# Mutating an antibody Fv against an HTH arsR-type domain-containing protein from Bacteroidota

Target sequence: MKKKNTDIFGALADPNRRKILMLLSAGILSVSALAEQFEVSRPAISKHIKVLEENNLVTVTDQGRERLCELQQQGFLELYDWIKFYDAFWNEKFNNLENYLNKDL

Starting Fv, with VH and VL each numbered sequentially: VH: QVQLVQSGAEVKKPGSSVKVSCKASGDTFLLLVISWVRQAPGQGLEWMGGIIVFYDFANYAPKFQDTVTITADKSTNTVYMEMRSLRSEDTAVYYCASFRAGIRASQALDPWGQGTLVTVSS VL: QSALTQPASVSGSPGQSITISCTGTSSNVGFGDSVSWYQQHPGKAPKLMIFDVSKRPSGVSNRFSGSKSGNTASLTISGLQVEDEADYYCSSHDSNTMHLVFGGGTKLTVL

Co-folded model of the target and the binder:
């Protein structure tokens, strides 16, 4: 089995993949319903979904003949952690005392 | 917590258009999906379409796809529903209602606006 | 013609329990946890009573409960009160169309 490289930024770079995530932000959709929103082929949409799934941005579940897609949190947490690392440099400058003193008041 | 306040009642002639506004209070406007639901006199609730505010992406029920446009103005926290080529059977109360977009979005509409009566008559 | 099927009316006496059904398809009611129930009094906007099949928003009485089995969801109101007299609508997300779909509504009369 060929192991694919995961790269959250590579997964997000494609505008079609970002549109898939947008559509799923309003709820679970079948692959058929997703494909209807694009001018590309059904196999091309399935490849995009596979990239998102490999990066833990979506989960695909089979129900009968339909494949259903929904957002998955794990990939977004990876992206958030990356942003948070850079944001932490700024927050260190402000010395937020309330967060780390554990004051029960 | 979000509150939705709609524009006032309108009386229109057949063939004209109407634009109903829905203003969201609070600081979560960009996180919302705002739906438009209408209710003709004595009838049930009918979903017309909705908009994912962050993306400015609207979708519509097939019945309304050619006559309804939903837009968002992020600077005023307001969504608009415009219906063109009005007919007398478009007389109804028009509601906006919202849910929060994102991972495991519930699609449960809460809150609802107060409703806007649009009367179409000659 | 509504996408989800509800009885047109139900009735009960104060203190009794009643159940309202909502039947859809495997792509809406039968899939996931997206069923909601709304109460609407005359002249008022709908109010969310149940979401995600069985959850109650803050401030909604525990007399209201929801469940589903297969493609049919149910709203149960126990200990009926006169103020429960209203129209009730179910709704669901449809995973094949990206639409929100509603039932035709049920008029509850408290006798």
């Amino acid at each position: 089995m060929k192991k694919k490289n995961t790269d959250i930024f590579g997964a997000l770079a494609d505008p079609n993949r970002r549109k898939i995530l947008m559509l799923l932000s309003a709820g679970i959709l079948s692959v058929s319903a997703l494909a209807e929103q694009f001018e590309v082929s059904r196999p091309a949409i399935s490849k995009h979904i596979k990239v998102l799934e490999e990066n833990n941005l979506v989960t695909v579940t089979d129900q009968g003949r339909e494949r259903l897609c929904e957002l998955q949190q794990q990939g977004f947490l990876e992206l958030y952690d990356w942003i948070k690392f850079y944001d932490a440099f700024w927050n260190e400058k402000f010395n937020n005392l309330e967060n780390y003193l554990n004051k029960d008041l | 917590q979000v509150q939705l306040v709609q524009s006032g009642a309108e009386v229109k002639k057949p063939g004209s258009s109407v634009k109903v506004s829905c203003k969201a209070s609070g600081d979560t406007f960009l996180l919302l999906v705002i739906s438009w639901v209408r209710q003709a006199p004595g009838q049930g609730l009918e979903w017309m379409g909705g908009i994912i505010v962050f993306y400015d992406f609207a979708n519509y029920a097939p019945k309304f796809q050619d006559t309804v446009t939903i837009t968002a103005d992020k600077s005023t926290n307001t969504v608009y529903m415009e219906m063109r080529s009005l007919r007398s059977e478009d007389t109804a109360v028009y509601y906006c209602a919202s849910f929060r977009a994102g991972i495991r979005a519930s699609q449960a509409l809460d809150p609802w606006g107060q409703g806007t009566l649009v009367t179409v008559s000659s | 013609q509504s996408a989800l099927t509800q009885p047109a009316s139900v009735s009960g006496s104060p203190g009794q329990s009643i159940t309202i059904s909502c039947t859809g398809t495997s792509s809406n009611v039968g899939f996931g946890d997206s069923v909601s129930w709304y109460q609407q009094h005359p002249g008022k906007a709908p109010k969310l009573m149940i979401f995600d099949v069985s959850k109650r928003p803050s401030g909604v009485s525990n007399r209201f409960s929801g469940s589903k089995s297969g493609n049919t969801a149910s709203l149960t109101i126990s200990g009926l009160q006169v103020e429960d007299e209203a129209d009730y609508y179910c709704s669901s997300h449809d995973s094949n169309t990206m639409h929100l779909v509603f039932g035709g509504g049920t008029k509850l009369t408290v006798l």

All structures and binding effects described here are predicted by computation, not measured at the bench.

## Trial 1: VH I to F at position 52

The template, the best design so far, begins as the starting Fv. Its I52, in CDR-H2, rests against M22 and A26 on a target helix. If built, would this variant outbind the template?

Probably not; it is predicted to fall short. F52 keeps both contacts, but VH F57 loses target L23, and VL H93 and S95 lose hydrogen bonds. The bulky ring may shift the fit.

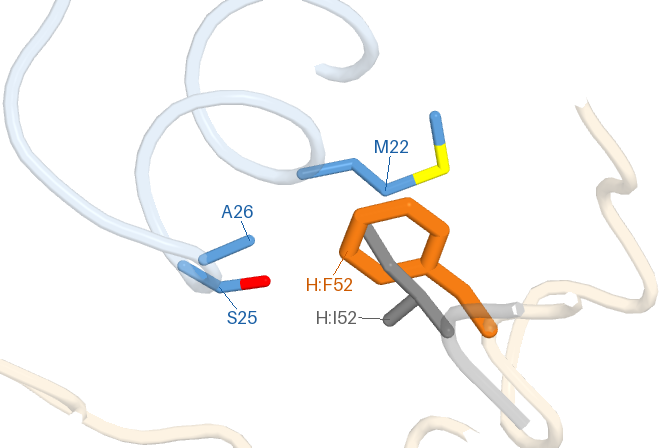
VH I to F at position 52 beside target M22, S25 and A26, with the old side chain gray, the new one orange and the target blue. Here and below, any dashes link polar atoms that lie close in one sampled model; only those that persist from model to model count as bonds in the text.

## Trial 2: VH I to K at position 103

I103, in CDR-H3, lies against target L71, Q73 and F76. How does lysine look for binding?

Poor; predicted binding deteriorates. K103 finds no lasting partner, and VL N96 loses its hydrogen bond to target S30. A charged side chain probably suits this largely hydrophobic patch badly.

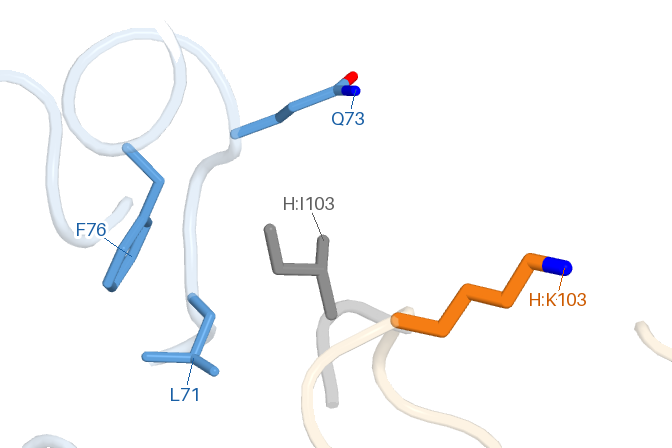
VH I to K at position 103, with target L71, Q73 and F76.

## Trial 3: VH Q to F at position 107, VL H to T at position 93

Q107 (CDR-H3) hydrogen-bonds to the backbone of target A26. H93 (CDR-L3) does likewise with target I28 and touches G27. Does this pair raise binding?

It doesn't; it lowers predicted binding sharply, and no reliable complex emerges. Phenylalanine cannot supply the hydrogen bond and threonine may be too short, but their effects cannot be separated.

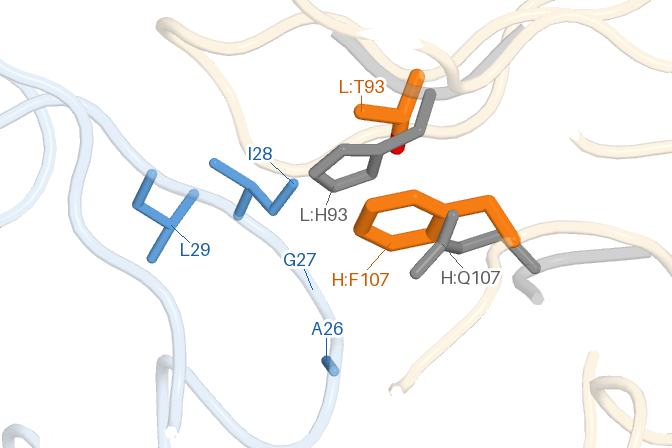
VH Q to F at position 107 and VL H to T at position 93, with target A26 through L29.

## Trial 4: VH Q to W at position 107, VL H to Y at position 93

Q107 and H93 bond to the target backbone at A26 and I28. Is binding enhanced with large aromatics here?

No, it is greatly diminished in the prediction, and the binder's placement is uncertain. Both rings can donate hydrogen bonds, but either may be too bulky so near the backbone.

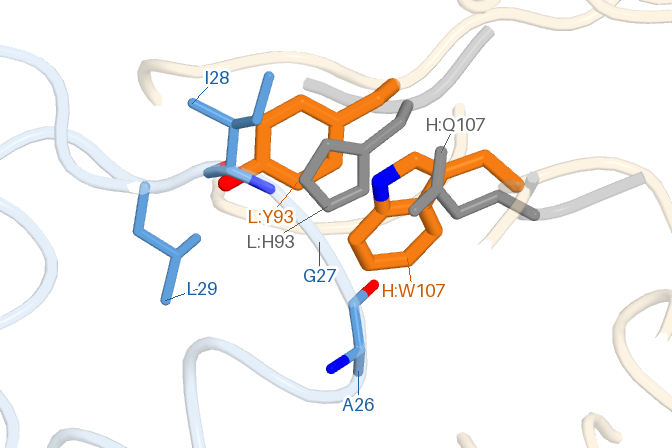
VH Q to W at position 107 and VL H to Y at position 93, laid onto the template's pose by target A26 through L29.

## Trial 5: VH Y to L at position 55, VH A to H at position 101

Y55 (CDR-H2) leans on target M22, and A101 (CDR-H3) on target S25. Is binding impaired by these mutations?

Yes, it is predicted to be severely impaired, with no dependable binding arrangement. Leucine may cover the methionine less well, or histidine may crowd the helix.

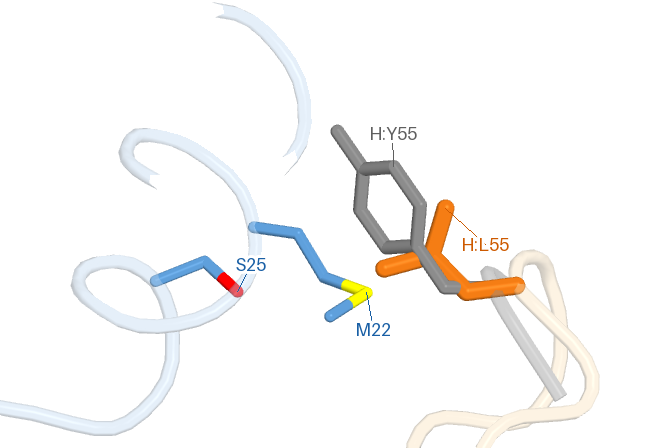
VH Y to L at position 55, laid onto the template's pose by target M22 and S25.

## Trial 6: VH F to Q at position 57, VH I to S at position 103

F57 (CDR-H2) covers target M22 and L23, while I103 meets target L71, Q73 and F76. Would this variant beat the template?

Probably not; it is expected to fall far short, and its docking is unresolved. Making both residues polar plausibly leaves too little hydrophobic surface to bury.

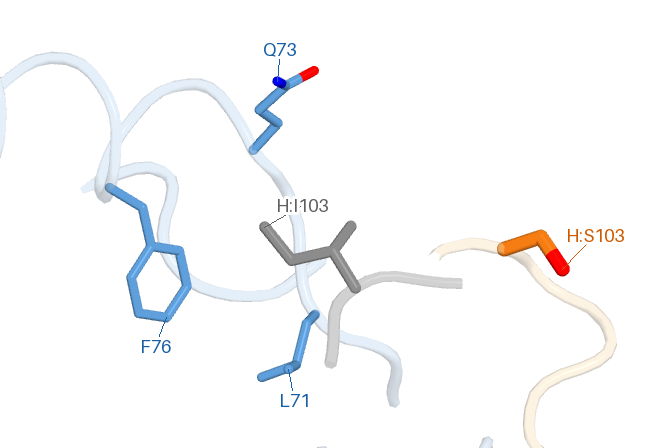
VH I to S at position 103, laid onto the template's pose by target L71, Q73 and F76.

## Trial 7: VH F to Y at position 57

The F57 ring sits on target M22 and L23. How does an added hydroxyl look for binding?

Unremarkable, with predicted binding about unchanged, so the template stays. Y57 touches the same residues, suggesting that the ring does the work.

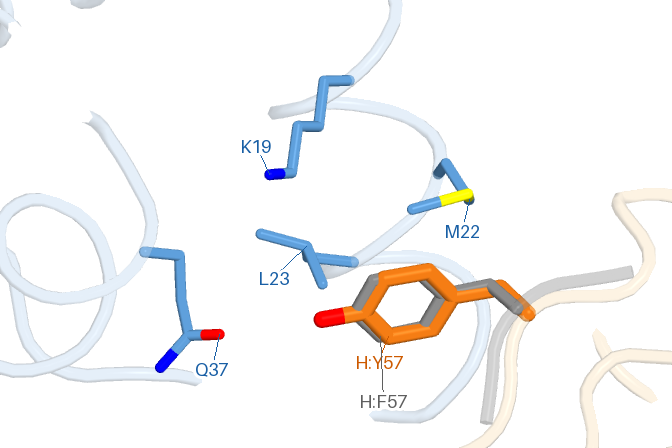
VH F to Y at position 57, with target K19, M22, L23 and Q37.

## Trial 8: VL H to Q at position 93

H93 touches target G27 and bonds to the I28 backbone. Does glutamine raise binding?

It doesn't; predicted binding is flat, and H93 stays. Q93 keeps the I28 bond, probably because its polar group has a similar reach, but leaves G27. VL F31 gains target L29, while VL S95 and N96 lose their bonds to target S30.

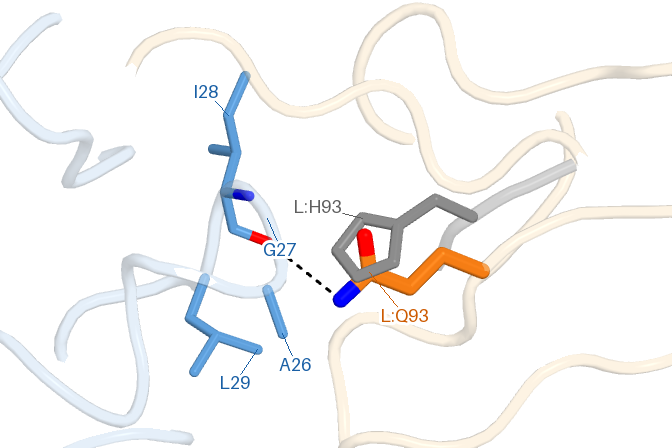
VL H to Q at position 93, with target A26 through L29.

## Trial 9: VL S to R at position 95

S95, in CDR-L3, touches target I28 and forms a backbone-to-backbone hydrogen bond with target S30. Is binding enhanced by arginine?

No, it is essentially unaltered in the prediction, and the mutation is dropped. R95 keeps the backbone bond, hydrogen-bonds to target Q63 and reaches L68, but leaves I28. The gains may merely offset that loss and the cost of restraining a flexible side chain.

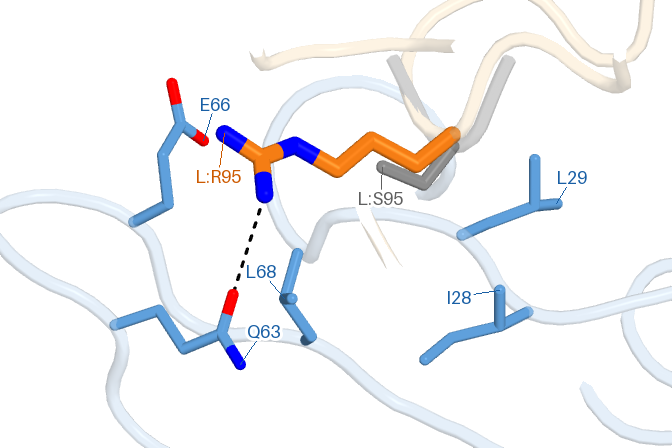
VL S to R at position 95, with target I28, L29, Q63, E66 and L68.

## Trial 10: VH Y to R at position 55, VL H to A at position 93

Y55 contacts target M22, and H93 engages target G27 and the I28 backbone. Is binding impaired by this pair?

Yes, heavily impaired by prediction, with no trustworthy placement. Arginine brings positive charge near target R18 and K19, and alanine has no side-chain hydrogen bond to offer. Either could be responsible.

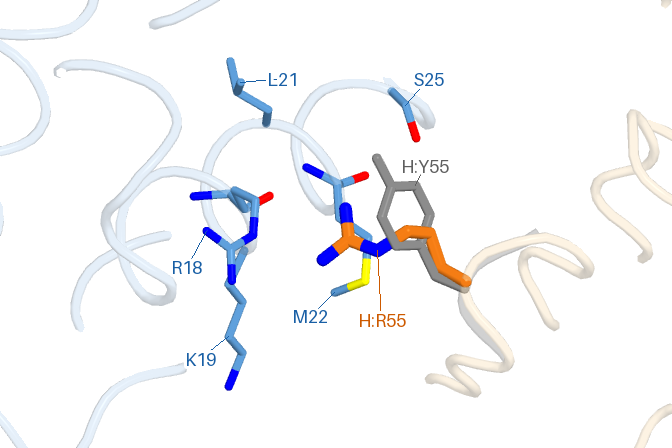
VH Y to R at position 55, laid onto the template's pose by target R18, K19, L21, M22 and S25.

## Trial 11: VH F to A at position 57, VH G to P at position 102

F57 covers target M22 and L23, and the backbone of G102 (CDR-H3) bonds to that of target S25. Would this variant outbind the template?

Probably not; it is predicted to fall well behind, and no convincing complex forms. Alanine removes the ring, while proline lacks a backbone NH and restricts the loop's shape. Both could contribute.

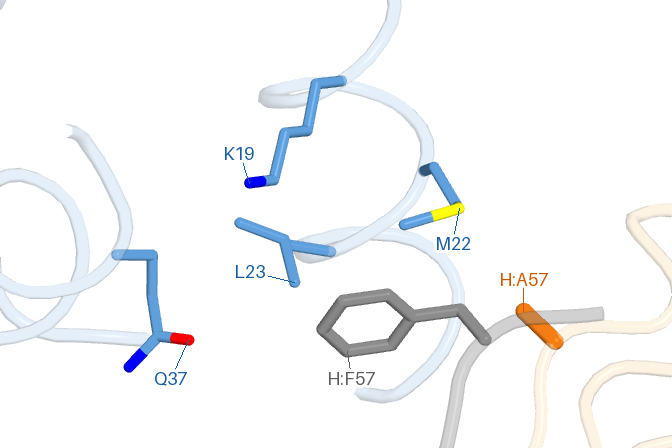
VH F to A at position 57, with target K19, M22, L23 and Q37.

## Trial 12: VL S to Y at position 95

S95 touches target I28 and pairs with the S30 backbone. How does tyrosine look for binding?

Promising: predicted binding improves, and this variant becomes the template. Y95 keeps the backbone bond and spreads over target I28, L29, S30, E66 and L68. Its broad ring probably fills space between the target's loop and strand that serine leaves empty.

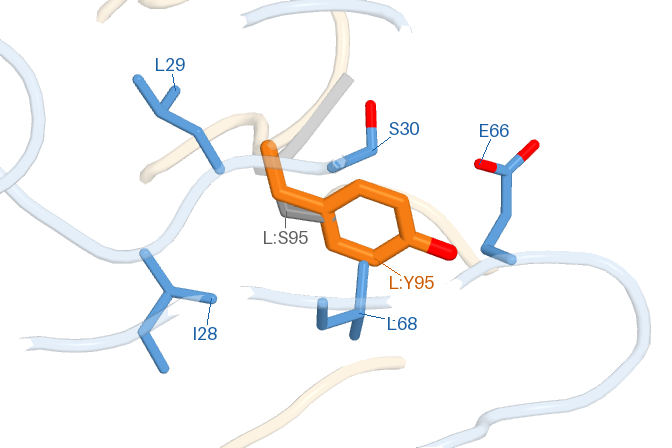
VL S to Y at position 95, with target I28, L29, S30, E66 and L68.

## Trial 13: VH I to M at position 52

I52 sits against target M22 and A26. Does methionine raise binding?

It doesn't; it lowers predicted binding a great deal. M52 keeps both contacts, and VL Y95 loses target L29, which hardly explains so large a drop. Since phenylalanine also fares worse, isoleucine's compact, branched shape may matter.

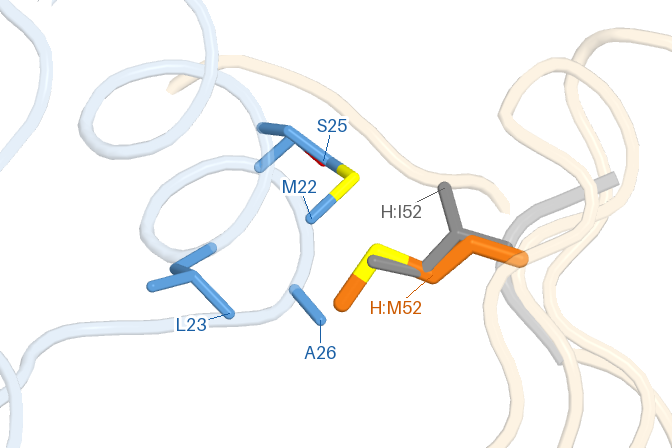
VH I to M at position 52, with target M22, L23, S25 and A26.

## Trial 14: VH A to P at position 105, VL D to N at position 33

A105 (CDR-H3) only grazes target S25, and D33 (CDR-L1) has no persistent target contact. Is binding enhanced by this pair?

Yes, it is predicted to be enhanced, and both mutations enter the template. P105 nestles against target A26 and G27, while N33 stays out of contact. VH R104 gains a salt bridge with target E70, and VL Y95 adds a backbone hydrogen bond to target S30. VL F31 loses target I28 and L68, and VL H93 loses G27.

Proline may stiffen CDR-H3 in a useful shape, but removing aspartate's charge could also help, so neither earns sole credit.

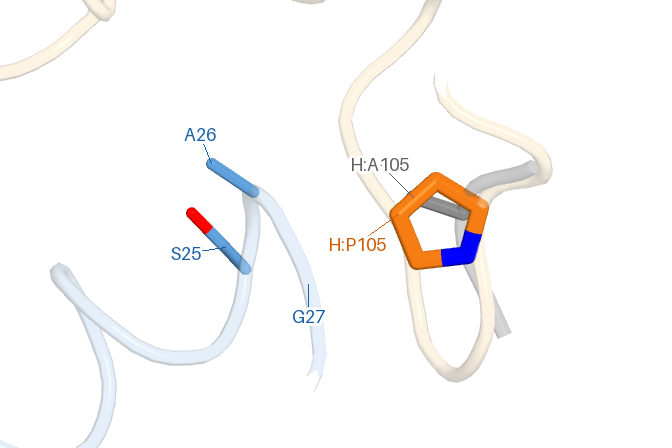
VH A to P at position 105, with target S25, A26 and G27.

## Trial 15: VH P to A at position 105, VL M to P at position 98

P105 contacts target A26 and G27, and M98 (CDR-L3) lies across target L23, L29 and Q37. Is binding impaired by these mutations?

Yes, modelled binding is impaired. A105 only brushes target S25 and A26, and P98 scarcely reaches L29. VL Y95 and N96 also lose contacts, although VL F31 and H93 regain target I28. Reduced hydrophobic contact at both mutated sites is a plausible cause.

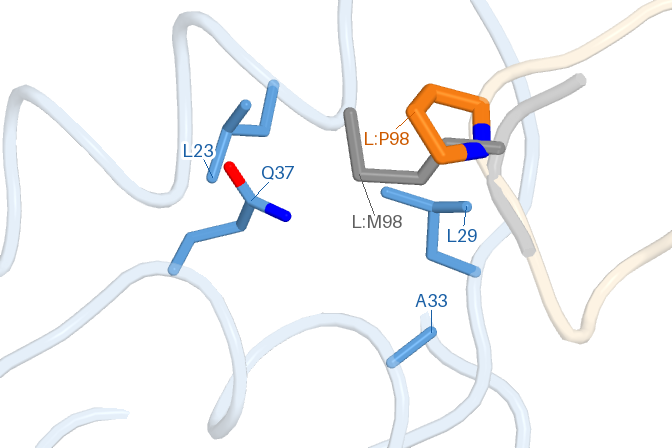
VL M to P at position 98, with target L23, L29, A33 and Q37.

## Trial 16: VH Y to F at position 55, VL Y to K at position 95

Y55 touches target M22. Y95 covers target I28, L29 and L68 and bonds to S30. Would this variant beat the template?

Probably not; it is expected to be much weaker, with no clear docking position. Losing the ring at 95 may hurt, but arginine there matches serine, so charge alone is an unlikely explanation. The hydroxyl lost at 55 could matter too.

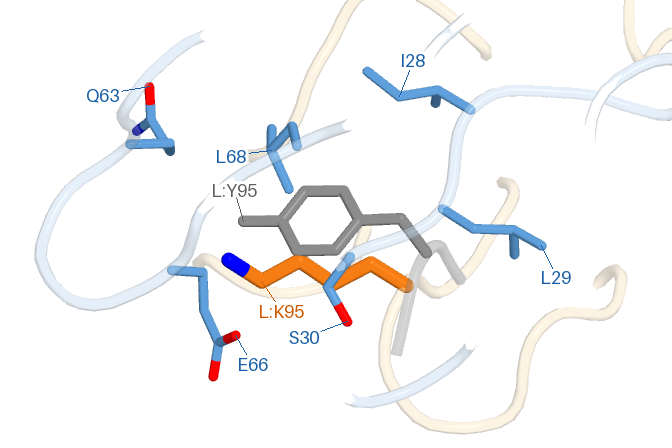
VL Y to K at position 95, laid onto the template's pose by target I28, L29, S30, Q63, E66 and L68.

## Trial 17: VL Y to F at position 95, VL M to L at position 98

Y95 meets target I28, L29, S30 and L68, and M98 meets target L23, L29 and Q37. How does this pair look for binding?

Unremarkable, with predicted binding about the same, so the template stands. F95 keeps the S30 bonds and L68, trading I28 and L29 for Q63 and E66. L98 keeps methionine's contacts. Preserving aromatic and hydrophobic character seems sufficient.

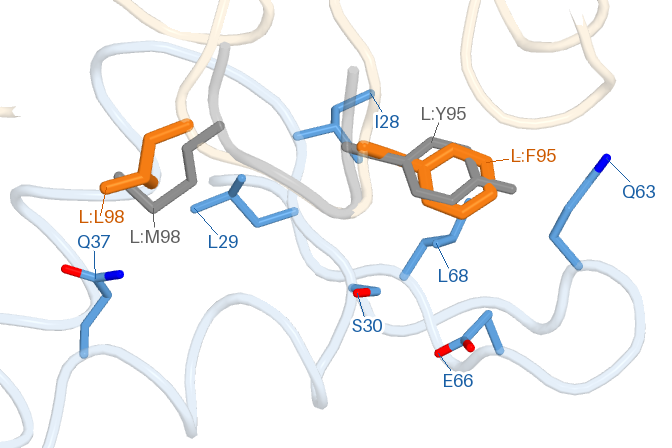
VL Y to F at position 95 and M to L at position 98, with target I28, L29, S30, Q37, Q63, E66 and L68.

## The final template

The best design, from trial 14, carries VH A to P at position 105, VL D to N at position 33 and VL S to Y at position 95. It is predicted to bind far better than the starting Fv, with moderate confidence in the modelled interface.

Final sequence: VH: QVQLVQSGAEVKKPGSSVKVSCKASGDTFLLLVISWVRQAPGQGLEWMGGIIVFYDFANYAPKFQDTVTITADKSTNTVYMEMRSLRSEDTAVYYCASFRAGIRPSQALDPWGQGTLVTVSS VL: QSALTQPASVSGSPGQSITISCTGTSSNVGFGNSVSWYQQHPGKAPKLMIFDVSKRPSGVSNRFSGSKSGNTASLTISGLQVEDEADYYCSSHDYNTMHLVFGGGTKLTVL

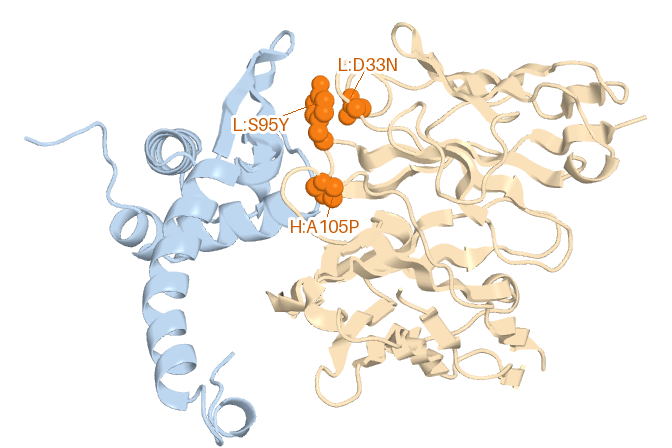
The final complex, with the target pale blue, the binder pale orange and the mutated side chains as orange spheres.

## What this target wants from a binder

Along the target helix from M22 to A26, the predictions favor isoleucine at VH 52, tyrosine at VH 55 and either phenylalanine or tyrosine at VH 57. In CDR-H3, they support keeping A101 and G102 beside target S25, Q107 bonded to the A26 backbone, hydrophobic I103 on target L71 and F76, and R104 near target E70. Proline at VH 105 is favored together with asparagine at VL 33.

Around the target loop from G27 to S30, the predictions favor an aromatic ring at VL 95, the only improvement traced to a single mutation. They also support histidine or glutamine at VL 93, keeping VL N96 bonded to target S30, and methionine or leucine at VL 98.

They argue against phenylalanine or methionine at VH 52 and lysine at VH 103. Aromatics at VH 107, loss of the rings at VH 55 or 57, and proline at VH 102 or VL 98 also look risky, though that evidence comes only from paired mutations.